Computational substitutions in a minibinder against a bacterial cyclic nucleotide-binding domain

A phenylalanine side chain on a target helix, flanked by two methionines, gives this site its most distinctive feature: a greasy, partly aromatic patch on an otherwise mixed surface. The target is a cyclic nucleotide-binding domain-containing protein from Bacteria, and the chain studied may be one domain of a longer protein. Every structure and every outcome reported here was computed by a model; none was measured in a laboratory.

Target sequence: MKEEFRKFMSAYPFLNADEVDIIVEHTQLKTFKKGTILLREGDIAKECYAVIRGCVREYLLKDGLERTTAFFTEGHAVNSFSSYTNQIPSKHFLECAEDCLLTVGNQSLVDEMCDRIPRLNEFIRSEVEKDAGKLQERMAAFMTSSPEERFADLQENSPNLMNRVPQHQIASYLGVTPESLSRIKKRVHTKRK

Starting binder, 63 residues: MRKQLKRLLRLIKQAIENFVPNPEERERLMRLYRRAKYEFDNSDDDYRIFAFIIRIFDEILEL

This is the structural model for those sequences.
């Protein structure tokens, strides 16, 4: 675990070896089995995570059915941002969609690390700005795109995700039935010819 | 960050107006939008405002 995490953190060019050592020494790492619920709807998010290996799924329940809203893979921070930031009940569940290795942190730990490694503040700000850009794209897609277009974008941007998570979770993310997903996959493959 | 939040507020307003057909839910979400816009105009706590925008979009998706 620790060496895998050290290798992961060493890939960030803004961190020197001493800073990586500080992070590795003060960061809690945990493994989670597929299906583990990290956060339930209605709970207030006290912890934040980063994906070192695996995939975490964000979803909500609508009329008893799962509606997947996001997948988080290696390199991504995971939390219910509205719940974690504003300390209000979460609208979402967070679930390990496969076996995961995650960092486990909280606001106090993040604040301490940012005090010790000031450039970490800049990195976190940069990541939140990327997330704002992604949300902008999601809202635009929500208002304009077809399920076929959303599938093609998912395949282009996260090509390995299709093989890593169950197809019904992909369908839930696209807002279609598994049967419709099968037909969409056929049409998209035909168009790419 | 301020430019991105401004754009997000425009998009969330458009989403409420065009993709929430129930008038009661549309008005409820518009009130949330107006609060978020007020905070944007009167605060520089960008993360809190971003978190609020995320919440509004989650409310739309839940409908």
């Amino acid at each position: 675990m620790k060496e895998e995490f050290r290798k992961f953190m060493s890939a960030y060019p803004f961190l020197n070896a001493d800073e990586v050592d500080i992070i590795v020494e003060h960061t809690q790492l945990k493994t989670f089995k597929k299906g583990t619920i990290l956060l339930r709807e209605g709970d207030i998010a006290k912890e934040c995570y980063a994906v070192i290996r695996g995939c975490v799924r964000e979803y909500l329940l609508k009329d008893g059915l799962e509606r997947t809203t996001a997948f988080f893979t290696e390199g991504h921070a995971v939390n219910s941002f509205s719940s974690y930031t504003n300390q209000i009940p979460s609208k979402h569940f967070l679930e390990c969609a496969e076996d995961c290795l995650l960092t486990v942190g909280n606001q106090s730990l993040v604040d301490e690390m940012c005090d010790r490694i000031p450039r970490l503040n800049e990195f976190i700000r940069s990541e939140v700005e990327k997330d704002a850009g992604k949300l902008q794209e999601r809202m635009a897609a929500f208002m304009t795109s077809s399920p076929e277009e959303r599938f093609a974008d998912l395949q282009e941007n996260s090509p390995n995700l299709m093989n890593r998570v169950p197809q019904h979770q992909i369908a839930s993310y696209l807002g279609v039935t598994p049967e419709s997903l099968s037909r969409i996959k056929k049409r998209v493959h035909t168009k790419r010819k | 960050m301020r430019k991105q939040l401004k754009r997000l507020l425009r998009l969330i307003k458009q989403a409420i107006e065009n993709f929430v057909p129930n008038p009661e839910e549309r008005e409820r979400l518009m009130r949330l939008y107006r609060r978020a816009k007020y905070e944007f105009d009167n605060s520089d706590d960008d993360y809190r405002i971003f978190a609020f925008i995320i919440r509004i979009f989650d409310e739309i998706l839940e409908l």

The phenylalanine is the target's Phe142, and its neighbours are Met139 and Met143. In the starting model, binder helix 1 lay along this patch through Leu8, Leu11, Ile12, Ala15 and Phe19, while Met1 and Gln4 sat near the target's Glu129. Helix 3 of the binder covered a second region. There Tyr47, Phe50, Ala51 and Ile54 met the target's Phe81, Phe57 reached Phe142, and Arg55, Asp58, Glu59 and Glu62 faced a polar edge containing Lys91 and His92. Each trial below altered two binder residues of the parent, the best design up to that point.

Trial 1 combined Ile12 to Trp with Leu61 to Tyr. In the parent, Ile12 rested against the target's Met139 and Leu61 against its Phe142, both nonpolar contacts. The pair was predicted to impair binding severely, and the parent was kept. The model could not place either new side chain with confidence, so the contacts offer little explanation. Both substitutions put a larger ring where a smaller aliphatic chain had fitted, and poor accommodation of that bulk is a possible reason.

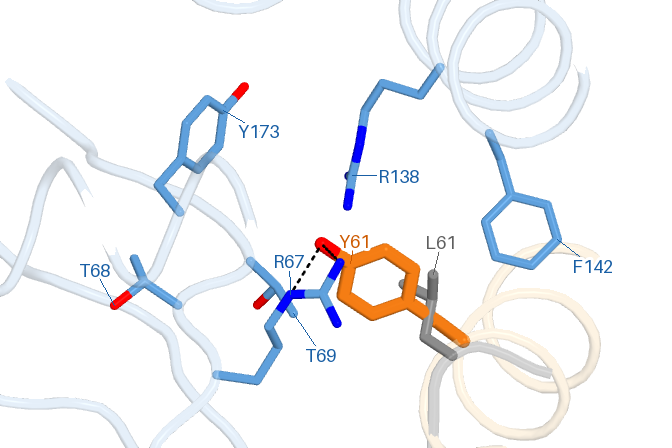
Close-up of Leu61 to Tyr on the binder, old side chain gray and new one orange, with target residues including Arg67, Arg138 and Phe142 in blue. Dashes in these pictures mark polar contacts in a single prediction; the text counts only contacts that most of the models share.

Trial 2 paired Ala51 to Tyr with Glu62 to Gln. Ala51 was a small residue on helix 3 touching the target's Phe81, Ser82 and Thr85; Glu62, near the end of that helix, formed a salt bridge with Lys91 but also lay close to the like-charged Glu41. The modelled interaction became much weaker, leaving the parent in place. Tyr51 still met Phe81 and Ser82 but no longer Thr85. Gln62 turned to the target's Leu60, and the neighbouring salt bridge from Glu59 to Lys91 disappeared as well. The tyrosine was probably too large for a space that had held alanine, although the two substitutions cannot be separated.

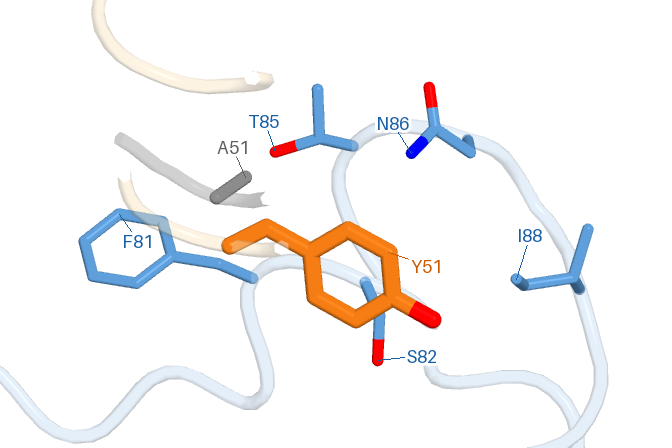
Close-up of Ala51 to Tyr on the binder, with the target's Phe81, Ser82 and Thr85 among the residues drawn.

In trial 3 the substitutions were Leu8 to Phe and Leu11 to Arg, both on helix 1. Leu8 had contacted the target's Ala132, Leu135, Gln136 and Met139, and Leu11 had contacted Gln136, Met139 and Met143. A large predicted loss of binding followed, and the parent stood. Neither replacement was positioned confidently. A likely contributor was the charge of arginine, which is costly to bury among leucine and methionine side chains.

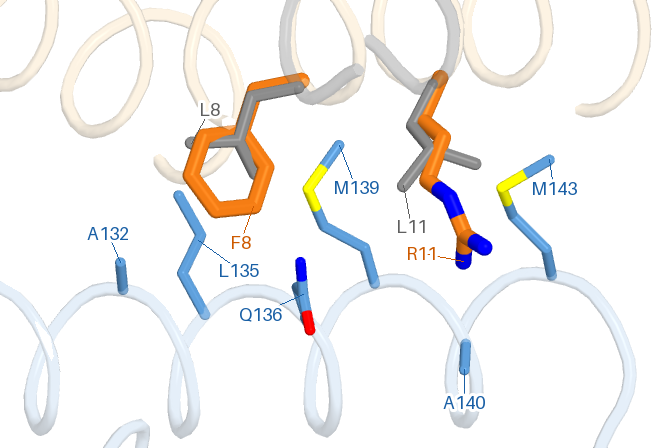
Close-up of Leu8 to Phe and Leu11 to Arg on the binder, with the target's Leu135, Gln136, Met139 and Met143 among the residues drawn.

Trial 4 joined Leu11 to Met with Ala51 to Gln. Leu11 made the helix 1 contacts just described, and Ala51 those with Phe81, Ser82 and Thr85. Predicted binding was again far worse than the parent's, so neither substitution was carried forward. Met11 kept all of leucine's contacts and added one to Ala140, whereas Gln51 made only marginal contact with its three former partners. The longer, polar glutamine suited the alanine position poorly, by inference, but this trial alone did not isolate it.

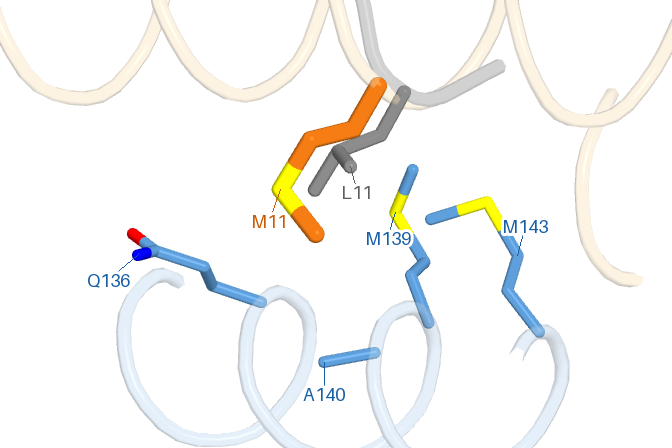
Close-up of Leu11 to Met on the binder, with the target's Gln136, Met139, Ala140 and Met143.

Trial 5 changed Met1 to Ser and Gln4 to Ala. Met1 had lain against the target's Glu129 and Ala132; Gln4 touched the same two residues, and its side chain hydrogen-bonded to the backbone of Glu129. The model expected this pair to impair binding by a wide margin, and the parent was retained. Ser1 gained a hydrogen bond from its own backbone to Glu129, but Ala4 made only faint contact with Glu129 and Gln136. Alanine has no polar side-chain group to replace glutamine's hydrogen bond, which may account for part of the loss.

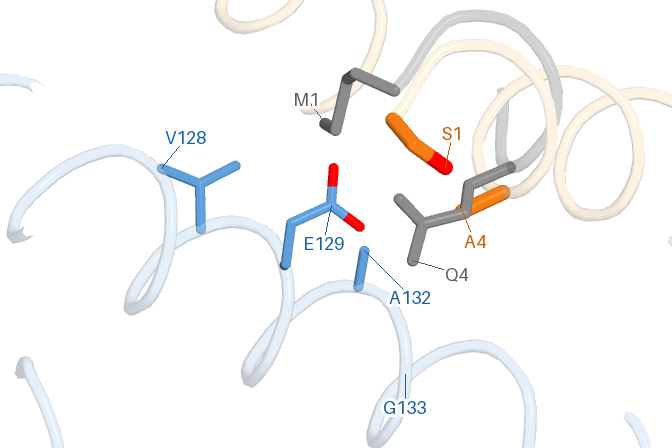
Close-up of Met1 to Ser and Gln4 to Ala on the binder, with the target's Val128, Glu129, Ala132 and Gly133.

Trial 6 tested Leu11 to Met again, this time with Gln14 to Arg. Leu11 held its place against Gln136, Met139 and Met143, while Gln14 had only a marginal contact with Met143. Predicted binding was essentially unchanged, and the parent stayed as it was. Met11 once more kept leucine's contacts and added Ala140, and Arg14 remained at the margin. Leucine and methionine are both flexible and nonpolar, which probably explains why the exchange was tolerated. The result also makes Met11 a less likely source of the large loss in trial 4.

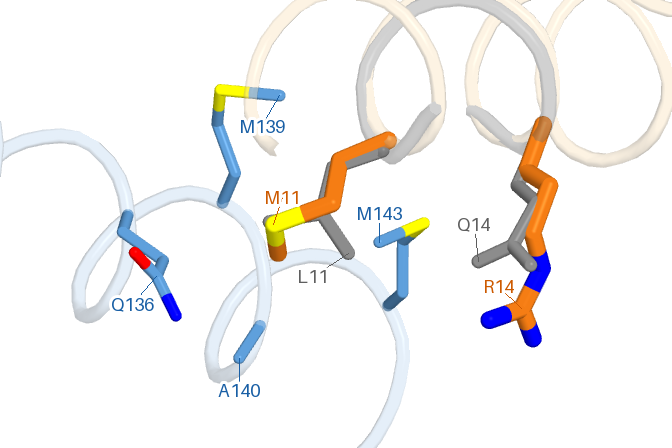
Close-up of Leu11 to Met and Gln14 to Arg on the binder, with the target's Gln136, Met139, Ala140 and Met143.

Trial 7 carried Tyr47 to Val and Arg55 to Lys, both on helix 3. Tyr47 had spanned the target's Phe81 and Val128. Arg55 had lain along Lys91 despite the like charge, with its side chain hydrogen-bonded to the backbone of Pro89. Together the substitutions were predicted to impair binding strongly, and the parent was unchanged. Val47 kept Phe81 but lost Val128; Lys55 retained only a slight contact with Ser82, and Glu59 lost its salt bridge to Lys91. Valine's smaller size plausibly cost contact, while lysine kept the charge of arginine but not its interactions.

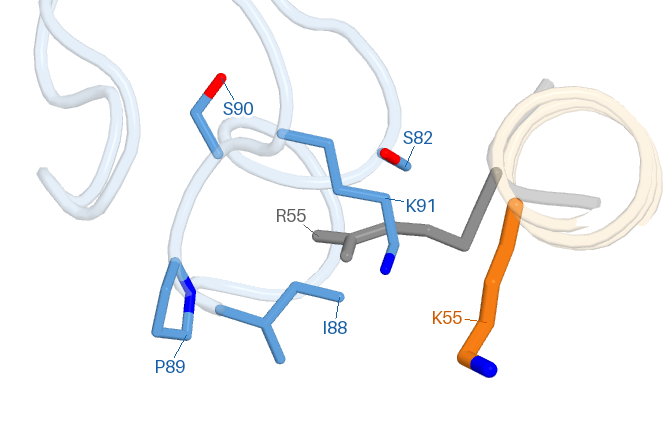
Close-up of Arg55 to Lys on the binder, with the target's Ser82, Ile88, Pro89, Ser90 and Lys91.

Trial 8 placed Met1 to Ala alongside Phe19 to Lys. Met1 touched Glu129 and Ala132, and Phe19, far along helix 1, met the target's Phe142 and Met143. Against the parent, which was kept, the modelled interaction was much weaker. Ala1 barely reached Glu129. Lys19 still lay against Phe142 and Met143, so lost contact at that position does not explain the result. A charged group beside two nonpolar side chains is a reasonable suspect, together with the shortened residue 1.

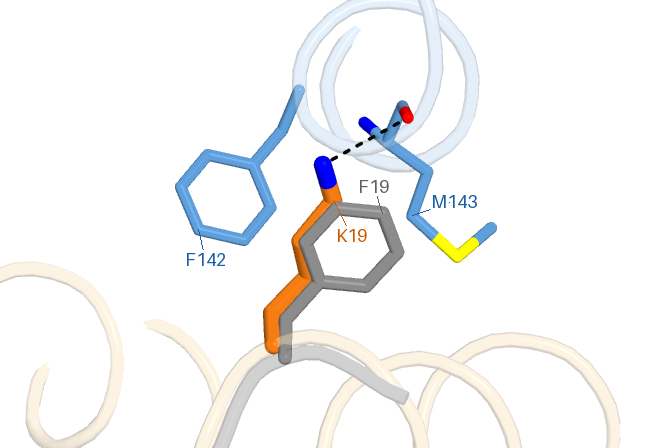
Close-up of Phe19 to Lys on the binder, with the target's Phe142 and Met143.

Trial 9 returned to Arg55 to Lys, now combined with Leu63 to Met at the binder's last position. Arg55 had its contact with Lys91 and its hydrogen bond to the backbone of Pro89; Leu63 made a hydrogen bond through its own backbone to the target's Lys62. Binding was predicted to be worse than the parent's, though not drastically so, and the parent remained. Lys55 found no steady partner on the target, Met63 only grazed Lys62, and the Glu59 salt bridge to Lys91 was lost again. The missing polar interactions are the simplest explanation, with the contribution of each substitution unresolved.

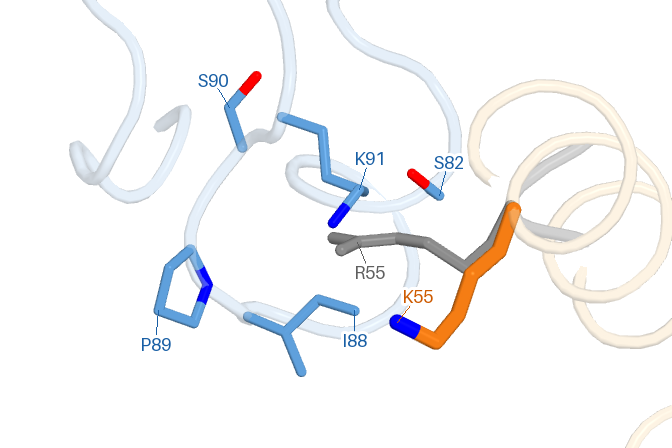
Close-up of Arg55 to Lys on the binder, with the target's Ser82, Ile88, Pro89, Ser90 and Lys91.

Trial 10 brought together Met1 to Gly and Tyr47 to Arg. Met1 supplied nonpolar contact near Glu129 and Ala132, and Tyr47 covered Phe81 and Val128. The prediction was a large loss of binding, and the parent was carried on. Gly1 made a backbone hydrogen bond to Glu129 but had no side chain to offer, and Arg47 touched Phe81 without reaching Val128. Replacing an aromatic ring with a charged chain next to these nonpolar residues probably did not help.

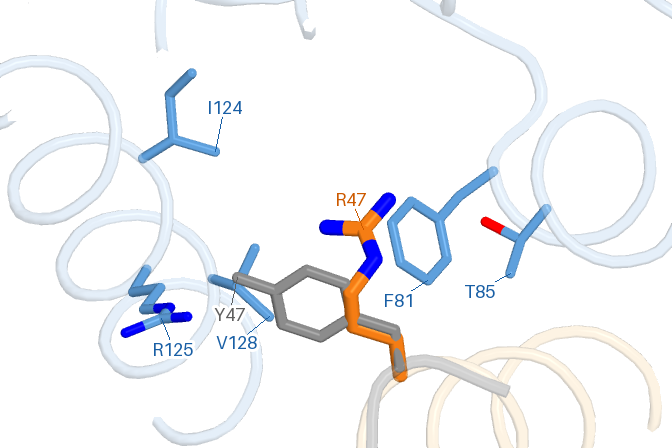
Close-up of Tyr47 to Arg on the binder, with the target's Phe81, Arg125 and Val128 among the residues drawn.

Trial 11 comprised Ala51 to Ser and Ile60 to Arg. Ala51 sat against Phe81, Ser82 and Thr85, and Ile60 against Phe142. Modelled binding fell far below the parent's, and both substitutions were dropped. Neither new side chain had a trustworthy position, so the contacts cannot settle the cause. Arginine's charge in place of isoleucine beside Phe142 is one plausible reason.

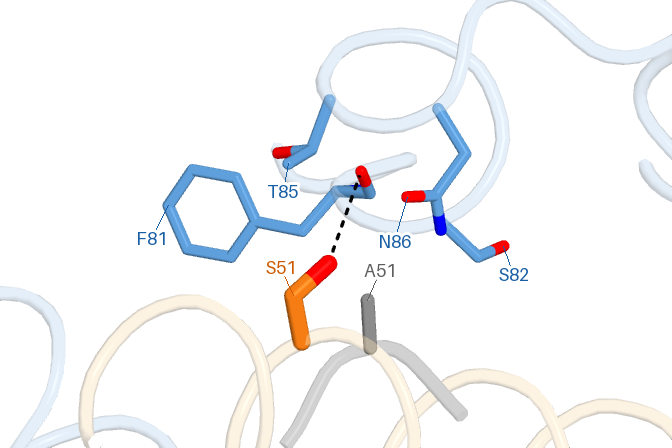
Close-up of Ala51 to Ser on the binder, with the target's Phe81, Ser82, Thr85 and Asn86.

Trial 12 united Ala15 to Ile on helix 1 with Phe57 to Trp on helix 3. Ala15 had touched only Met143, while Phe57 met the target's Leu135, Arg138, Met139 and Phe142. This pair was predicted to improve binding, and the design carrying both became the new parent. Ile15 now reached Met139 and Phe142 as well as Met143. Trp57 kept Leu135, Met139 and Phe142 but gave up Arg138, and a few neighbouring contacts were also lost. The extra nonpolar surface of isoleucine is a likely source of the gain, though tryptophan's share cannot be separated.

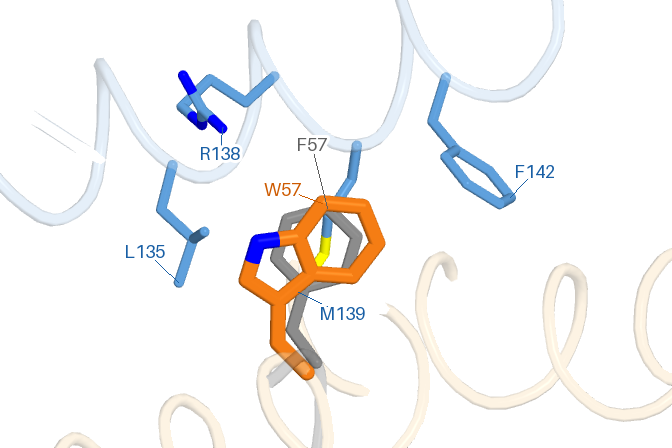
Close-up of Phe57 to Trp on the binder, with the target's Leu135, Arg138, Met139 and Phe142.

Trial 13, built on that parent, set Leu11 to Lys and Ile15 to Ala, the latter restoring the original residue. Leu11 now contacted Gln136 and Met139, and Ile15 contacted Met139, Phe142 and Met143. The modelled interaction got weaker, and the parent was kept. Lys11 lay against Met139 and Met143, but Ala15 barely met Met143, and Gln4 lost its hydrogen bond to the backbone of Glu129. Less nonpolar surface at position 15 and a charge at position 11 may both have counted.

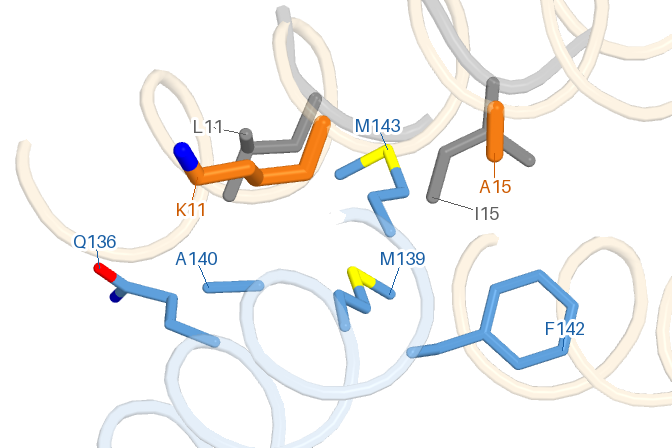
Close-up of Leu11 to Lys and Ile15 to Ala on the binder, with the target's Gln136, Met139, Phe142 and Met143 among the residues drawn.

Trial 14 altered adjacent helix 3 residues, Ile54 to Phe and Arg55 to Leu. Ile54 rested on Phe81. Arg55 touched Ile88 and Lys91 and hydrogen-bonded to the backbone of Pro89. Binding was predicted to suffer heavily, so the parent continued. Phe54 left Phe81 for Leu135, while Leu55 kept Ile88 and Lys91 without the hydrogen bond, which a leucine side chain cannot form. That loss may have mattered, as may the displaced contact at position 54.

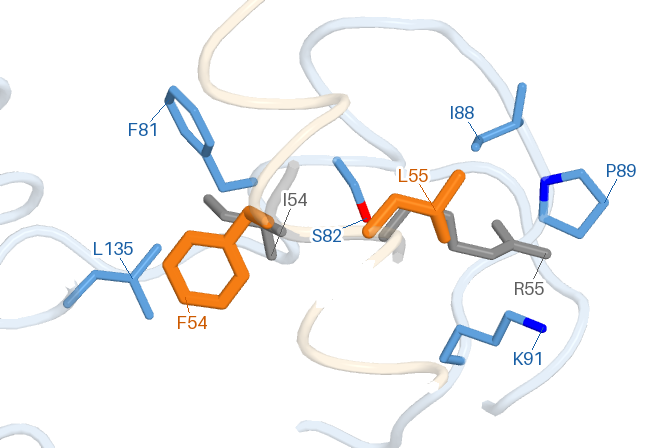
Close-up of Ile54 to Phe and Arg55 to Leu on the binder, with the target's Phe81, Ile88, Pro89, Lys91 and Leu135 among the residues drawn.

Trial 15 consisted of Phe19 to Leu and Tyr47 to Phe. Phe19 met Phe142 and Met143, and Tyr47 lay on Val128 in this parent. The model saw no meaningful difference in binding, and the parent was not replaced. Leu19 held both of the old contacts, and Phe47 touched Phe81 and Arg125 in addition to Val128. Both replacements remained nonpolar and fairly large, which probably explains the tolerance; the tyrosine hydroxyl seemed dispensable.

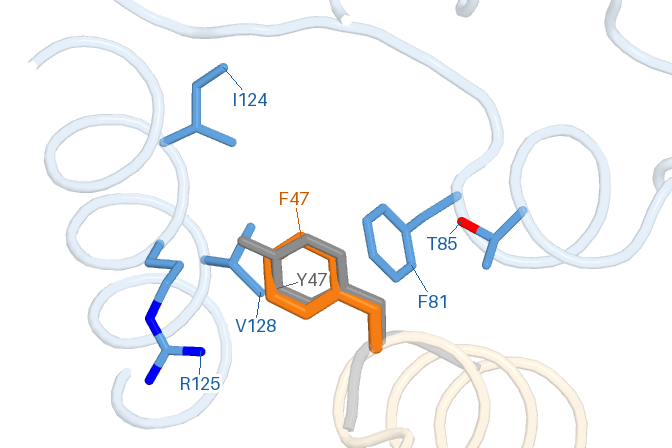
Close-up of Tyr47 to Phe on the binder, with the target's Phe81, Arg125 and Val128 among the residues drawn.

Trial 16 put Phe50 to Leu together with Glu62 to Leu. Phe50 had touched Phe81, Val128, Asp131 and Ala132; Glu62 had its salt bridge with Lys91 and its unfavourable proximity to Glu41. Predicted binding improved over the parent's, and both leucines entered the next parent. Leu50 kept only Phe81 and Ala132, and Leu62 lay against the target's Leu60. Fewer contacts at position 50 do not explain a gain. Exchanging a charge near Glu41 for a nonpolar contact with Leu60 might, but the pair was not tested separately.

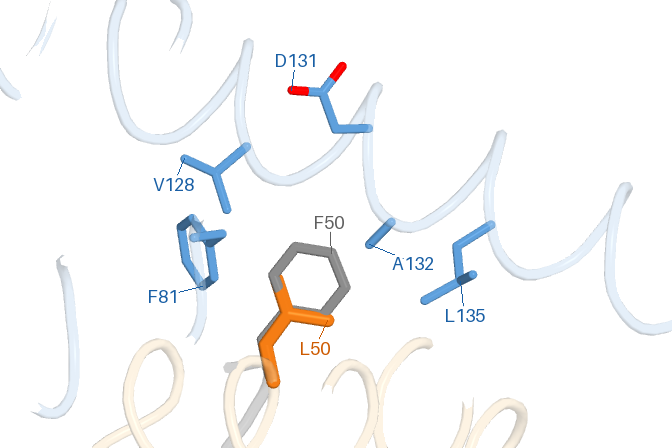
Close-up of Phe50 to Leu on the binder, with the target's Phe81, Val128, Asp131, Ala132 and Leu135.

Trial 17 introduced Phe19 to Met and Leu50 to Ala. Phe19 still covered Phe142 and Met143, and Leu50 covered Phe81 and Ala132. The outcome was a predicted impairment of binding, clear but not extreme, and the parent held. Met19 preserved both contacts, whereas Ala50 only brushed Phe81 and lost Ala132. Alanine's short side chain is the more likely weakness, by inference from those contacts.

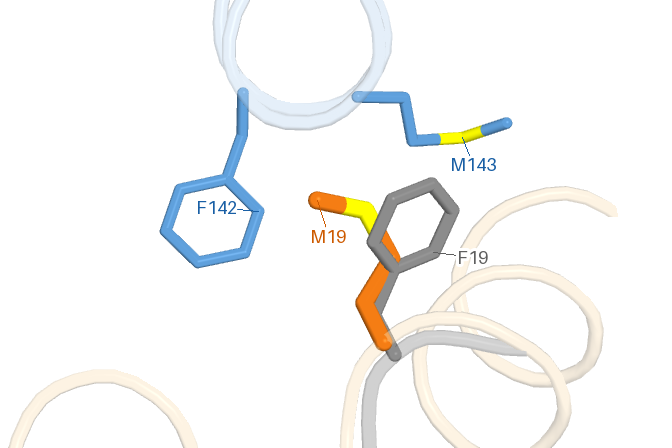
Close-up of Phe19 to Met on the binder, with the target's Phe142 and Met143.

The best design overall was therefore the parent from trial 16, which carries Ala15 to Ile, Phe50 to Leu, Phe57 to Trp and Glu62 to Leu. It was predicted to bind better than the starting design, with a confidently modelled interface.

Final binder: MRKQLKRLLRLIKQIIENFVPNPEERERLMRLYRRAKYEFDNSDDDYRILAFIIRIWDEILLL

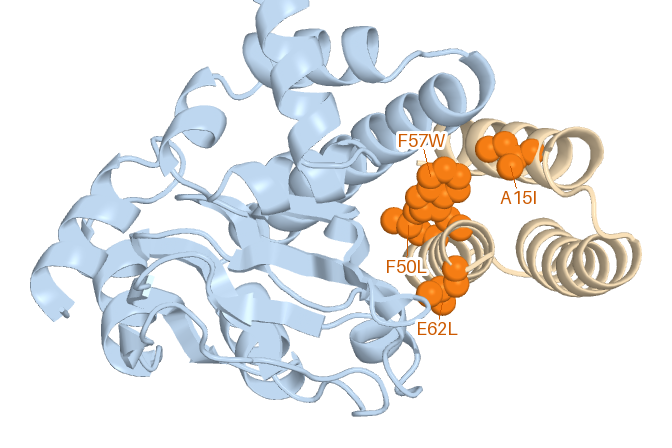
The whole final complex, target pale blue and binder pale orange, with the side chains that differ from the starting design shown as orange spheres.

The predictions favor a binder that covers the target's Met139, Phe142 and Met143 with nonpolar side chains. Position 11 accepted leucine or methionine, while both pairs that put a positive charge there fared worse. Isoleucine at 15 and tryptophan at 57 arrived together in an improved design, and position 19 appeared to tolerate leucine in place of phenylalanine, but lysine there came with a large loss. Around Phe81, position 47 favored an aromatic residue, tyrosine or phenylalanine, over valine or arginine, and position 50 suited leucine better than alanine. Position 51 is best left as alanine, since tyrosine, glutamine and serine each appeared in a much weaker pair. At the edges, the predictions favor keeping Met1, Gln4 and Arg55, whose replacements never accompanied a gain, and a leucine at 62 facing Leu60. Glu59 is worth keeping for its salt bridge with Lys91. What to avoid is charge set against the nonpolar patches, bulk at position 51, and shortened side chains where contact is already thin. Because substitutions were made in pairs, each of these preferences remains provisional.